# Shaping an antibody against Xanthomonas filamentous hemagglutinin

Target, filamentous hemagglutinin from Xanthomonas: MPTARFVQGVIAGADVGITAGNLLNQGRISGTGAVSLEARNDLLNQGQIQGRDVALVAGNNLVSEASM

Starting antibody Fv, with heavy chain (HC) and light chain (LC) each numbered sequentially: VH: EVQLVESGPALVKPTQTLTLTCSFSGFSLSTSNIHVSWIRQPPGKALEWLALILDGGGWHYITYSSSLKTRLTISKDTSKSQVVLTMTNMDPVDTATYYCARVRFTGRMSDTTLVLWGRGTLVTVSS VL: QPVLTQPPSASGTPGQRVTISCSGSSSNIGRKYVSWYQQVPGTAPKLLIYGNSNRPSGVPDRFSGSKSATSASLAISGLQSEDEADYYCAAWDNSGTNTLVFGGGTKLTVL

Predicted complex (target, then binder):
Amino acid sequence: MPTARFVQGVIAGADVGITAGNLLNQGRISGTGAVSLEARNDLLNQGQIQGRDVALVAGNNLVSEASM
Amino acid sequence: EVQLVESGPALVKPTQTLTLTCSFSGFSLSTSNIHVSWIRQPPGKALEWLALILDGGGWHYITYSSSLKTRLTISKDTSKSQVVLTMTNMDPVDTATYYCARVRFTGRMSDTTLVLWGRGTLVTVSS
Amino acid sequence: QPVLTQPPSASGTPGQRVTISCSGSSSNIGRKYVSWYQQVPGTAPKLLIYGNSNRPSGVPDRFSGSKSATSASLAISGLQSEDEADYYCAAWDNSGTNTLVFGGGTKLTVL
Repeated sequence: MPTARFVQGVIAGADVGITAGNLLNQGRISGTGAVSLEARNDLLNQGQIQGRDVALVAGNNLVSEASM
Repeated sequence: EVQLVESGPALVKPTQTLTLTCSFSGFSLSTSNIHVSWIRQPPGKALEWLALILDGGGWHYITYSSSLKTRLTISKDTSKSQVVLTMTNMDPVDTATYYCARVRFTGRMSDTTLVLWGRGTLVTVSS
Repeated sequence: QPVLTQPPSASGTPGQRVTISCSGSSSNIGRKYVSWYQQVPGTAPKLLIYGNSNRPSGVPDRFSGSKSATSASLAISGLQSEDEADYYCAAWDNSGTNTLVFGGGTKLTVL
């Protein structure tokens, strides 16, 4: 898995899974089903996350600066 | 005023699974931002954190005690505004008062605190 | 064993100032906010201090918190008989997966 992942555009699918050391979302992450975002350290959300079931995991900190 | 009430069995036999519920009551309480933690306290001993769920109305975050995570499951019953904790393979050393507490989340997980505690429920594990 | 270390007991007389220490590490107190909880015997805990030094509404200003390096301190000035309770510090810890940890608690006796 990558040490950092920056999402700036659109990631869409049925089920969406993203794993990284640090995860920054400034875009739109959308699933028609499960969305799973896992950061080994920090997960910072500044964009949109939509799905039937949205699970967030962070090993150090979760920061939500936008409506999800 | 918001109140939390723990419910579950007072007595559990060794090896059984414990199921506890945390219910919310109060005027004008929204269920869409249910953030809850479970804590236990053996008689005469220190507080021990068990689990936490943050539920932001469209996402969730869950974490467990490192030593107990294989035995614990925390979940939200969206239809009843309840949070449920299960703990498998109970043992007499698990005898404790179990508390649920409301978690204040303002956007950063590491700033969370246990702002309102339930009265606790004593669970005795014995043959 | 608790990750955060507190003295098991403390005491004072009415009107005195008492401090309770909480020793941790860089994976918790060193980088995370500290909270304190008061538990009067026979009752549930209640939040006393959050964000190292902030008091929730209803907590008297004679309770104060501070943090330096990997240690935190709760101070109670103007000690009163109703302050007799157990006091717990807490902080998030990320030495492994992210978990909330409590100190072992300090029993405060008002003499």

All structures and effects on binding described here are a prediction model's estimates, presumably reasonable but not measured.

## The HC loops and the target's strands

Step 1 makes HC W59Y, Y61K and G107T. In CDR-H2, Trp59 rests against target Val54, Leu56, Leu62 and Met68, while Tyr61 covers target Val57, Ala58 and Leu62 and hydrogen-bonds to the Ala58 backbone. In CDR-H3, Gly107 pairs backbone to backbone with target Ser64. Is predicted binding enhanced?

No, it is greatly diminished, and no reliable complex emerges. Lost aromatic surface or crowding at HC 107 could be responsible. The starting design remains the parent sequence, the one on which the next changes are made.

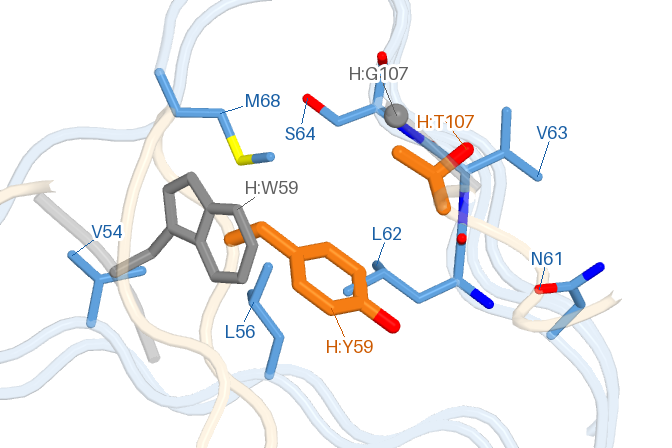
HC G107T and W59Y overlaid on the parent pose near target Val54, Leu56, Ser64 and Met68, with old side chains gray, new ones orange and target residues blue. Each close-up shows one of several predicted models, with close polar atoms joined by dashes; the discussion ignores those that don't recur across predictions.

Step 2 combines HC Y61L and S110K with LC G96E. HC Tyr61 lies over target Val57, Ala58 and Leu62, HC Ser110 hydrogen-bonds to target Asn61, and LC Gly96 grazes target Gly59. What is the predicted binding outcome?

A large reduction, with the antibody's placement uncertain. Leucine cannot make tyrosine's hydroxyl bond, and the new charges may lack partners. The changes are dropped.

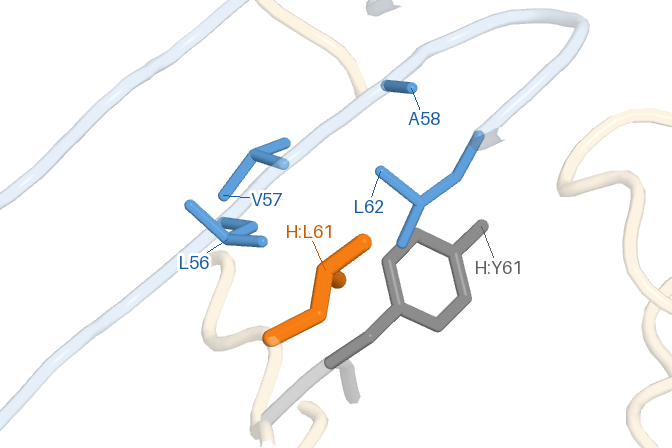
HC Y61L beside target Leu56, Val57, Ala58 and Leu62.

Step 3 makes HC D55N, G58V and F105W with LC G96L. HC Asp55 and Phe105 have no consistent target contact, while HC Gly58 only brushes target Val54, as LC Gly96 does target Gly59. Would you estimate that this improves, impairs or maintains binding?

It likely improves binding, the model predicts, and the variant becomes the parent sequence. HC Val58 now forms a backbone hydrogen bond with target Val54, perhaps because valine favors an extended, strand-like shape. HC Trp105 settles against target Leu62, which HC Trp59 no longer touches, and LC Asn98 stops packing against target Gly59. HC Asn55 and LC Leu96 make no lasting contact. The added pairing and aromatic cover are plausible causes, though neither is tested alone.

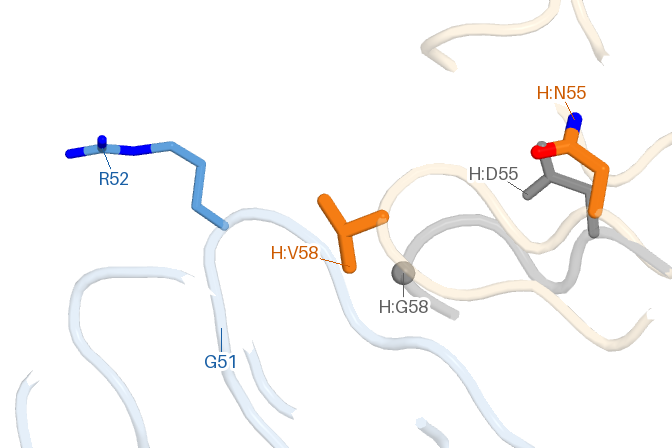
HC G58V and D55N near target Gly51 and Arg52.

## CDR-H3 and the LC around target Asn60 to Ser64

Step 4 makes HC R108Q, M109L and S110N. HC Arg108 leans on target Val63, HC Met109 packs against target Leu62 and bonds through its backbone to target Asn61 and Leu62, and HC Ser110 bonds to target Asn61. Is predicted binding enhanced?

Yes, it is enhanced, and all three changes enter the parent sequence. HC Gln108 and Leu109 keep their predecessors' contacts. HC Asn110 keeps the backbone bond to target Asn61 but trades the side-chain bond for packing. Such similar contacts do not explain the gain.

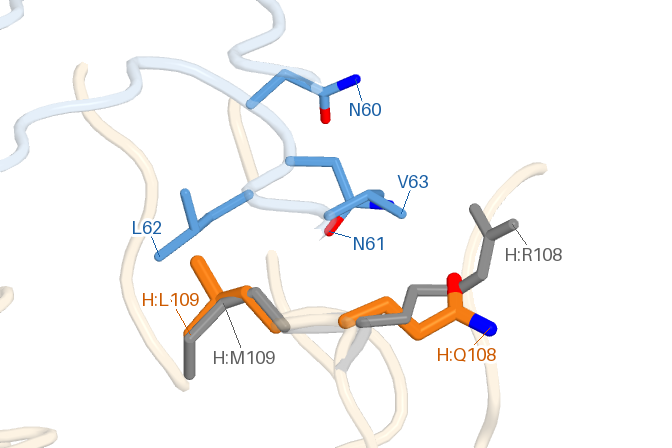
HC M109L and R108Q beside target Asn61, Leu62 and Val63.

Step 5 joins HC G107E to LC K32L, N94K and N98D. HC Gly107 pairs with target Ser64. All three LC residues hydrogen-bond to target Asn60, and LC Asn98 at this point also pairs with the target's Gly59 backbone. What is the expected binding outcome?

A large reduction, with no dependable pose, so the parent sequence stays. Leucine's side chain cannot hydrogen-bond and aspartate lacks asparagine's donor group, so the network around target Asn60 may unravel. HC Glu107 could also contribute.

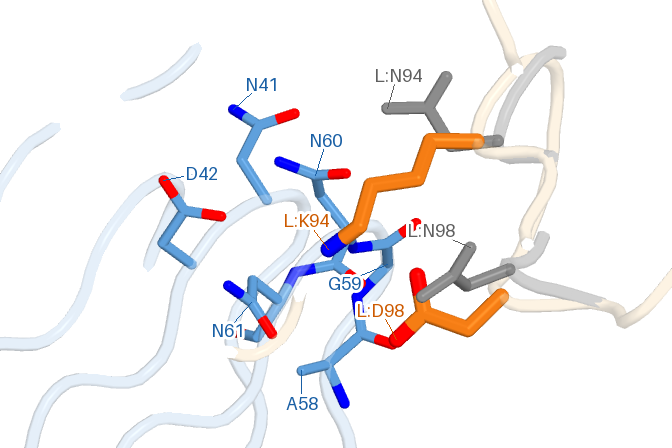
LC N98D and N94K overlaid on the parent pose near target Gly59, Asn60 and Asn61.

Step 6 makes HC L109M, N110D and T113P. HC Leu109 bonds through its backbone to target Asn61 and Leu62 and packs against the latter. HC Asn110 bonds to and rests on target Asn61, while HC Thr113 has no regular contact. Is this expected to improve, impair or maintain binding?

It likely impairs binding in the model and is not kept. HC Met109 and Asp110 retain their packing, but both lose their backbone bonds to target Asn61. That loss may outweigh a new contact between HC Tyr61 and target Leu56.

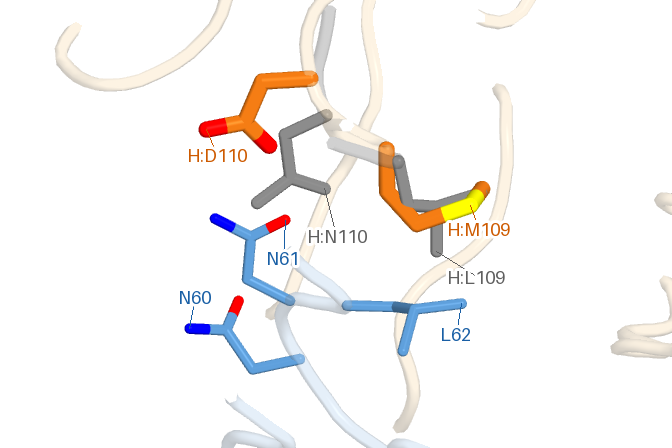
HC L109M and N110D beside target Asn60, Asn61 and Leu62.

Step 7 makes HC G107D, Q108D and L109P, replacing residues that meet target Ser64, Val63 and Leu62, respectively. Is modelled binding enhanced?

No, it is sharply diminished, no convincing complex forms, and the changes are discarded. Proline has no backbone NH and fits strands poorly, so it may break the pairing with target Leu62. Aspartate also seems a poor neighbor for the target's nonpolar Val63.

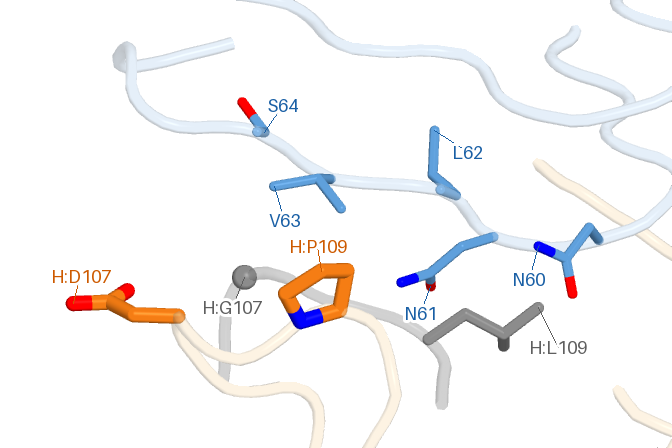
HC G107D and L109P overlaid on the parent pose along target Asn60 to Ser64.

## Backbone pairing at target Val54 and Asn61

Step 8 makes HC V58G, H60T and Q108R. HC Val58 pairs with the backbone of target Val54. HC His60 pairs with target Val54 and Leu56 and rests on target Ala55, while HC Gln108 touches target Val63. What is the computed binding outcome?

A large reduction, with no trustworthy pose, leaving the parent sequence as it is. Glycine at HC 58 and arginine at HC 108 both fit in the starting complex, so suspicion falls on H60T, perhaps compounded by a more flexible loop.

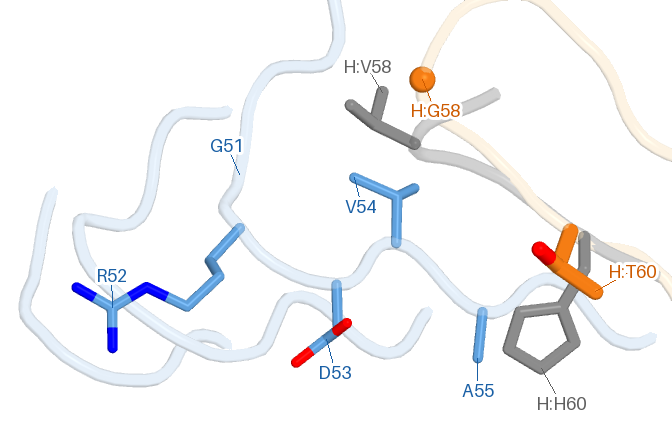
HC H60T and V58G near target Asp53, Val54 and Ala55.

Step 9 makes HC Q108R, N110D and T113P. HC Gln108 touches target Val63, HC Asn110 packs against target Asn61 and makes a backbone bond to it, and HC Thr113 has no stable contact. Would you estimate that binding improves, suffers or holds?

Predicted binding improves, giving a new parent sequence. HC Arg108 stays on target Val63, and HC Asp110 adds a side-chain hydrogen bond to target Asn61. HC Pro113 makes no steady contact, and LC Asn98 loses its pairing with target Gly59.

Step 6 also carries HC Asp110 and Pro113, but with Gln108 and Met109 instead of Arg108 and Leu109. One or both neighbors may therefore help position the aspartate to accept a bond from the target's amide.

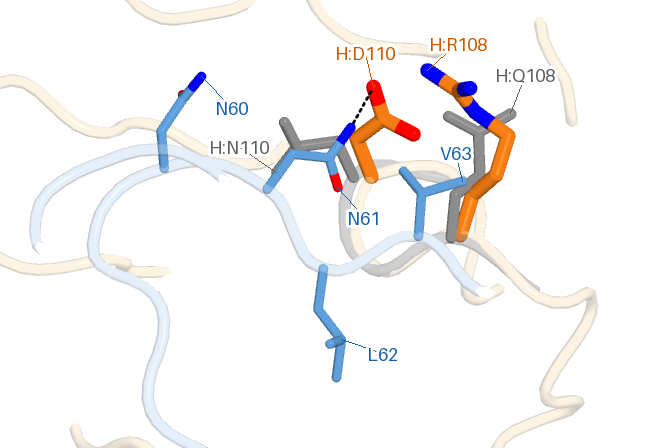
HC Q108R and N110D beside target Asn61, Leu62 and Val63.

## The CDR-H2 aromatics and the surrounding loops

Step 10 combines HC W59Y with LC N94G and N98S. HC Trp59 covers target Val54, Leu56 and Met68. Both LC asparagines bond to and pack against target Asn60, and LC Asn98 also bonds to the target's Ala58 backbone. Is predicted binding enhanced?

No, it is greatly diminished, and the model cannot place the antibody with confidence. Every replacement is smaller, which may cost both nonpolar cover and hydrogen-bonding reach. None is retained.

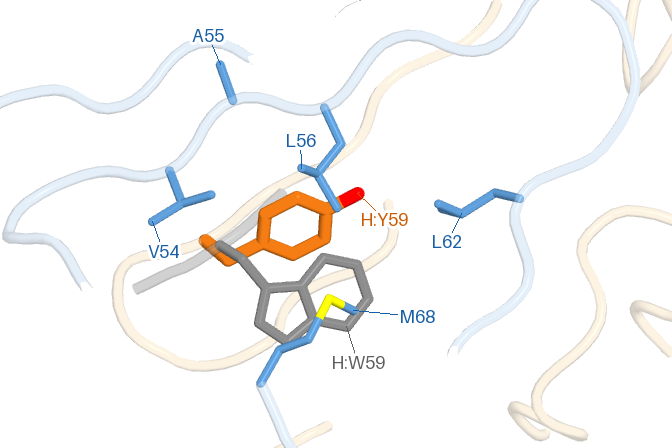
HC W59Y overlaid on the parent pose near target Val54, Leu56 and Met68.

Step 11 makes HC Y61W and G107N with LC N94P. HC Tyr61 sits on target Val57, Ala58 and Leu62, HC Gly107 pairs with target Ser64, and LC Asn94 bonds to target Asn60. What is the modelled binding outcome?

A large reduction, without a settled pose, so the parent sequence stands. Tryptophan is bulkier than tyrosine and lacks the hydroxyl for bonding to target Ala58, while proline removes a polar partner for target Asn60. Any of the three changes could be responsible.

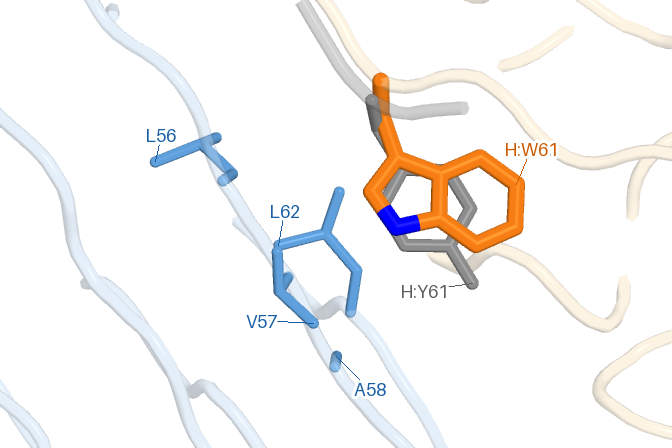
HC Y61W beside target Val57, Ala58 and Leu62.

Step 12 makes HC V58P, G107A and R108S. The first two positions pair with the backbones of target Val54 and Ser64, respectively, and HC Arg108 lies against target Val63. Is this expected to improve, impair or maintain binding?

It is predicted to impair binding severely and is set aside. Both pairings survive, and LC Asn98 regains its bond to target Gly59, but HC Ser108 leaves target Val63 and bonds to target Asn61. Serine may be too short to cover the valine as arginine and glutamine do. Backbone strain from proline or alanine is also possible.

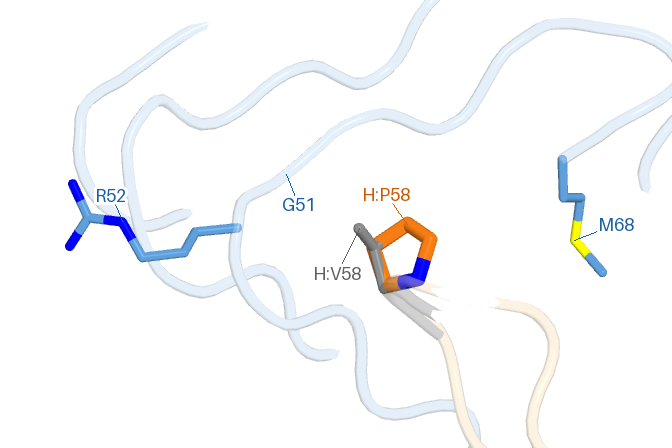
HC V58P near target Gly51, Arg52 and Met68.

Step 13 makes HC R108A, L109I and D110G, at residues that engage target Val63, Leu62 and Asn61, respectively. Is computed binding enhanced?

No, it is heavily diminished, with no well-defined complex, and the parent sequence is unchanged. Alanine and glycine strip away side-chain atoms that meet the target, and isoleucine's branch near the backbone may fit less well than leucine or methionine.

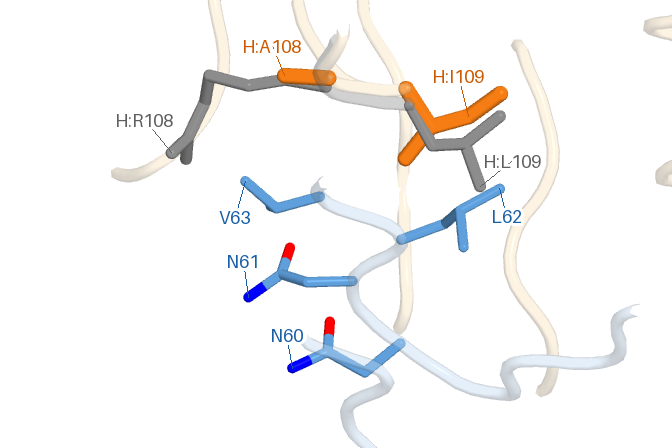
HC L109I and R108A beside target Asn61, Leu62 and Val63.

Step 14 makes HC Y61E and D110I with LC K32Y. HC Tyr61 covers target Val57, Ala58 and Leu62, HC Asp110 bonds to target Asn61, and LC Lys32 bonds to target Asn60. What is the predicted binding outcome?

A large reduction, with the pose unresolved, so nothing carries forward. A plausible reason is mismatched chemistry: a charge is offered to a nonpolar patch, and a hydrocarbon to a polar amide.

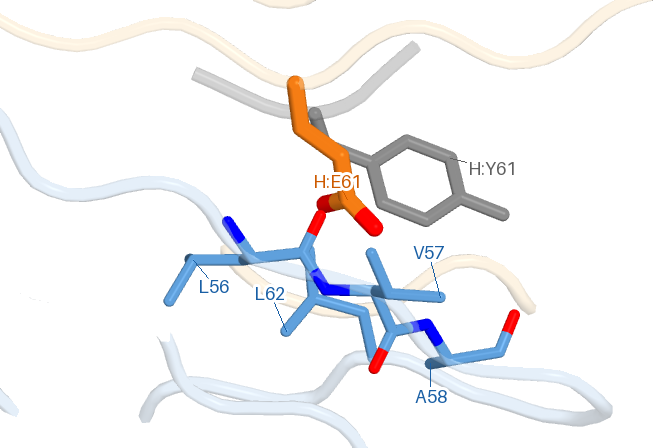
HC Y61E overlaid on the parent pose near target Val57, Ala58 and Leu62.

Step 15 makes HC Y61W, R108K and D110Q with LC N98R. HC Tyr61 and LC Asn98 both bond to target Ala58, the latter also to target Asn60. HC Arg108 meets target Val63, and HC Asp110 meets target Asn61. Would you estimate that this improves, impairs or maintains binding?

It likely impairs binding greatly, according to the model, which finds no secure placement. The parent sequence stays. Larger side chains at HC 61, HC 110 and LC 98 may overshoot closely spaced hydrogen-bond partners.

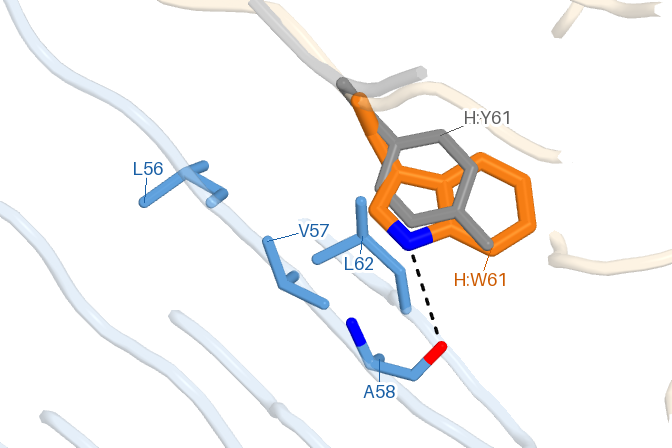
HC Y61W with target Leu56, Val57, Ala58 and Leu62.

Step 16 makes HC W59Y, W105I and G107N with LC N98K. HC Trp59 covers target Val54, Leu56 and Met68, HC Trp105 covers target Leu62, HC Gly107 pairs with target Ser64, and LC Asn98 bonds to target Ala58 and Asn60. Is expected binding enhanced?

No, it is greatly diminished, no reliable arrangement appears, and the changes are dropped. Losing both tryptophans may expose the target's nonpolar surface, although the other changes could matter as much.

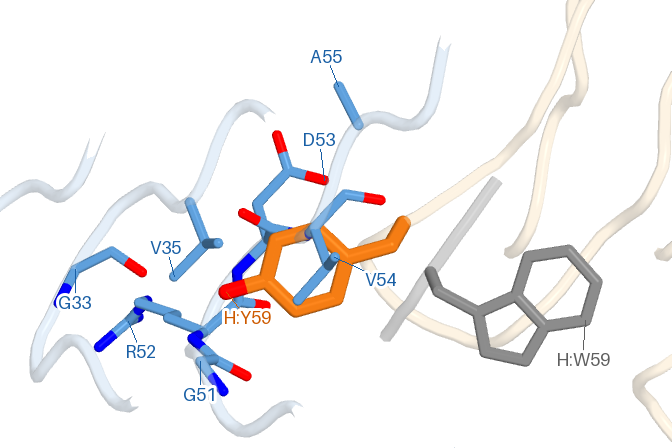
HC W59Y overlaid on the parent pose near target Arg52, Asp53, Val54 and Ala55.

## The whole interface

The best design comes from step 9 and is predicted to bind far better than the start. It carries HC D55N, G58V, F105W, M109L, S110D and T113P, plus LC G96L.

Final sequence: VH: EVQLVESGPALVKPTQTLTLTCSFSGFSLSTSNIHVSWIRQPPGKALEWLALILNGGVWHYITYSSSLKTRLTISKDTSKSQVVLTMTNMDPVDTATYYCARVRWTGRLDDTPLVLWGRGTLVTVSS VL: QPVLTQPPSASGTPGQRVTISCSGSSSNIGRKYVSWYQQVPGTAPKLLIYGNSNRPSGVPDRFSGSKSATSASLAISGLQSEDEADYYCAAWDNSLTNTLVFGGGTKLTVL

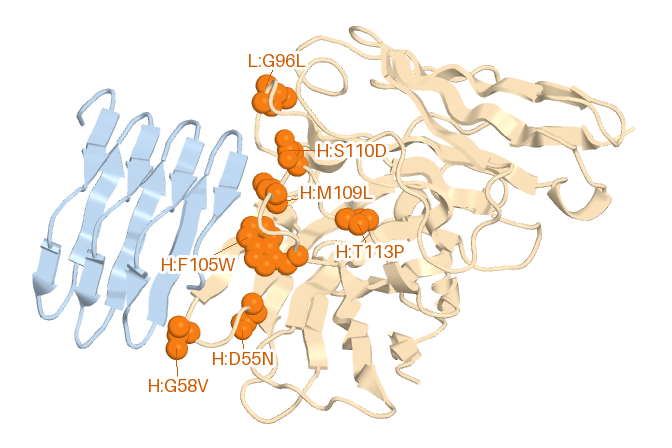
The final complex, with the target pale blue, the binder pale orange and side chains that differ from the start as orange spheres.

The predictions favor a binder that pairs its backbone with the target's strands and covers their nonpolar side chains. Because every step makes several changes, preferences at single positions are inferences.

In CDR-H2, they favor Val58 and His60 for pairing along target Val54 to Leu56, a broad Trp59 ring over target Val54, Leu56 and Met68, and Tyr61 for both packing and a bond to target Ala58. In CDR-H3, they favor Trp105 and Leu109 against target Leu62, a compact Gly107 at target Ser64, a long side chain such as Arg108 over target Val63, and a short polar one such as Asp110 at target Asn61. LC Lys32, Asn94 and Asn98 supply hydrogen bonds around target Asn60.

The predictions argue against swapping HC Trp59 or Tyr61 even for another aromatic, adding a side chain at HC 107, shortening HC 108 to serine, alanine or aspartate, putting proline in the paired segments, or disturbing the LC's polar hold on target Asn60.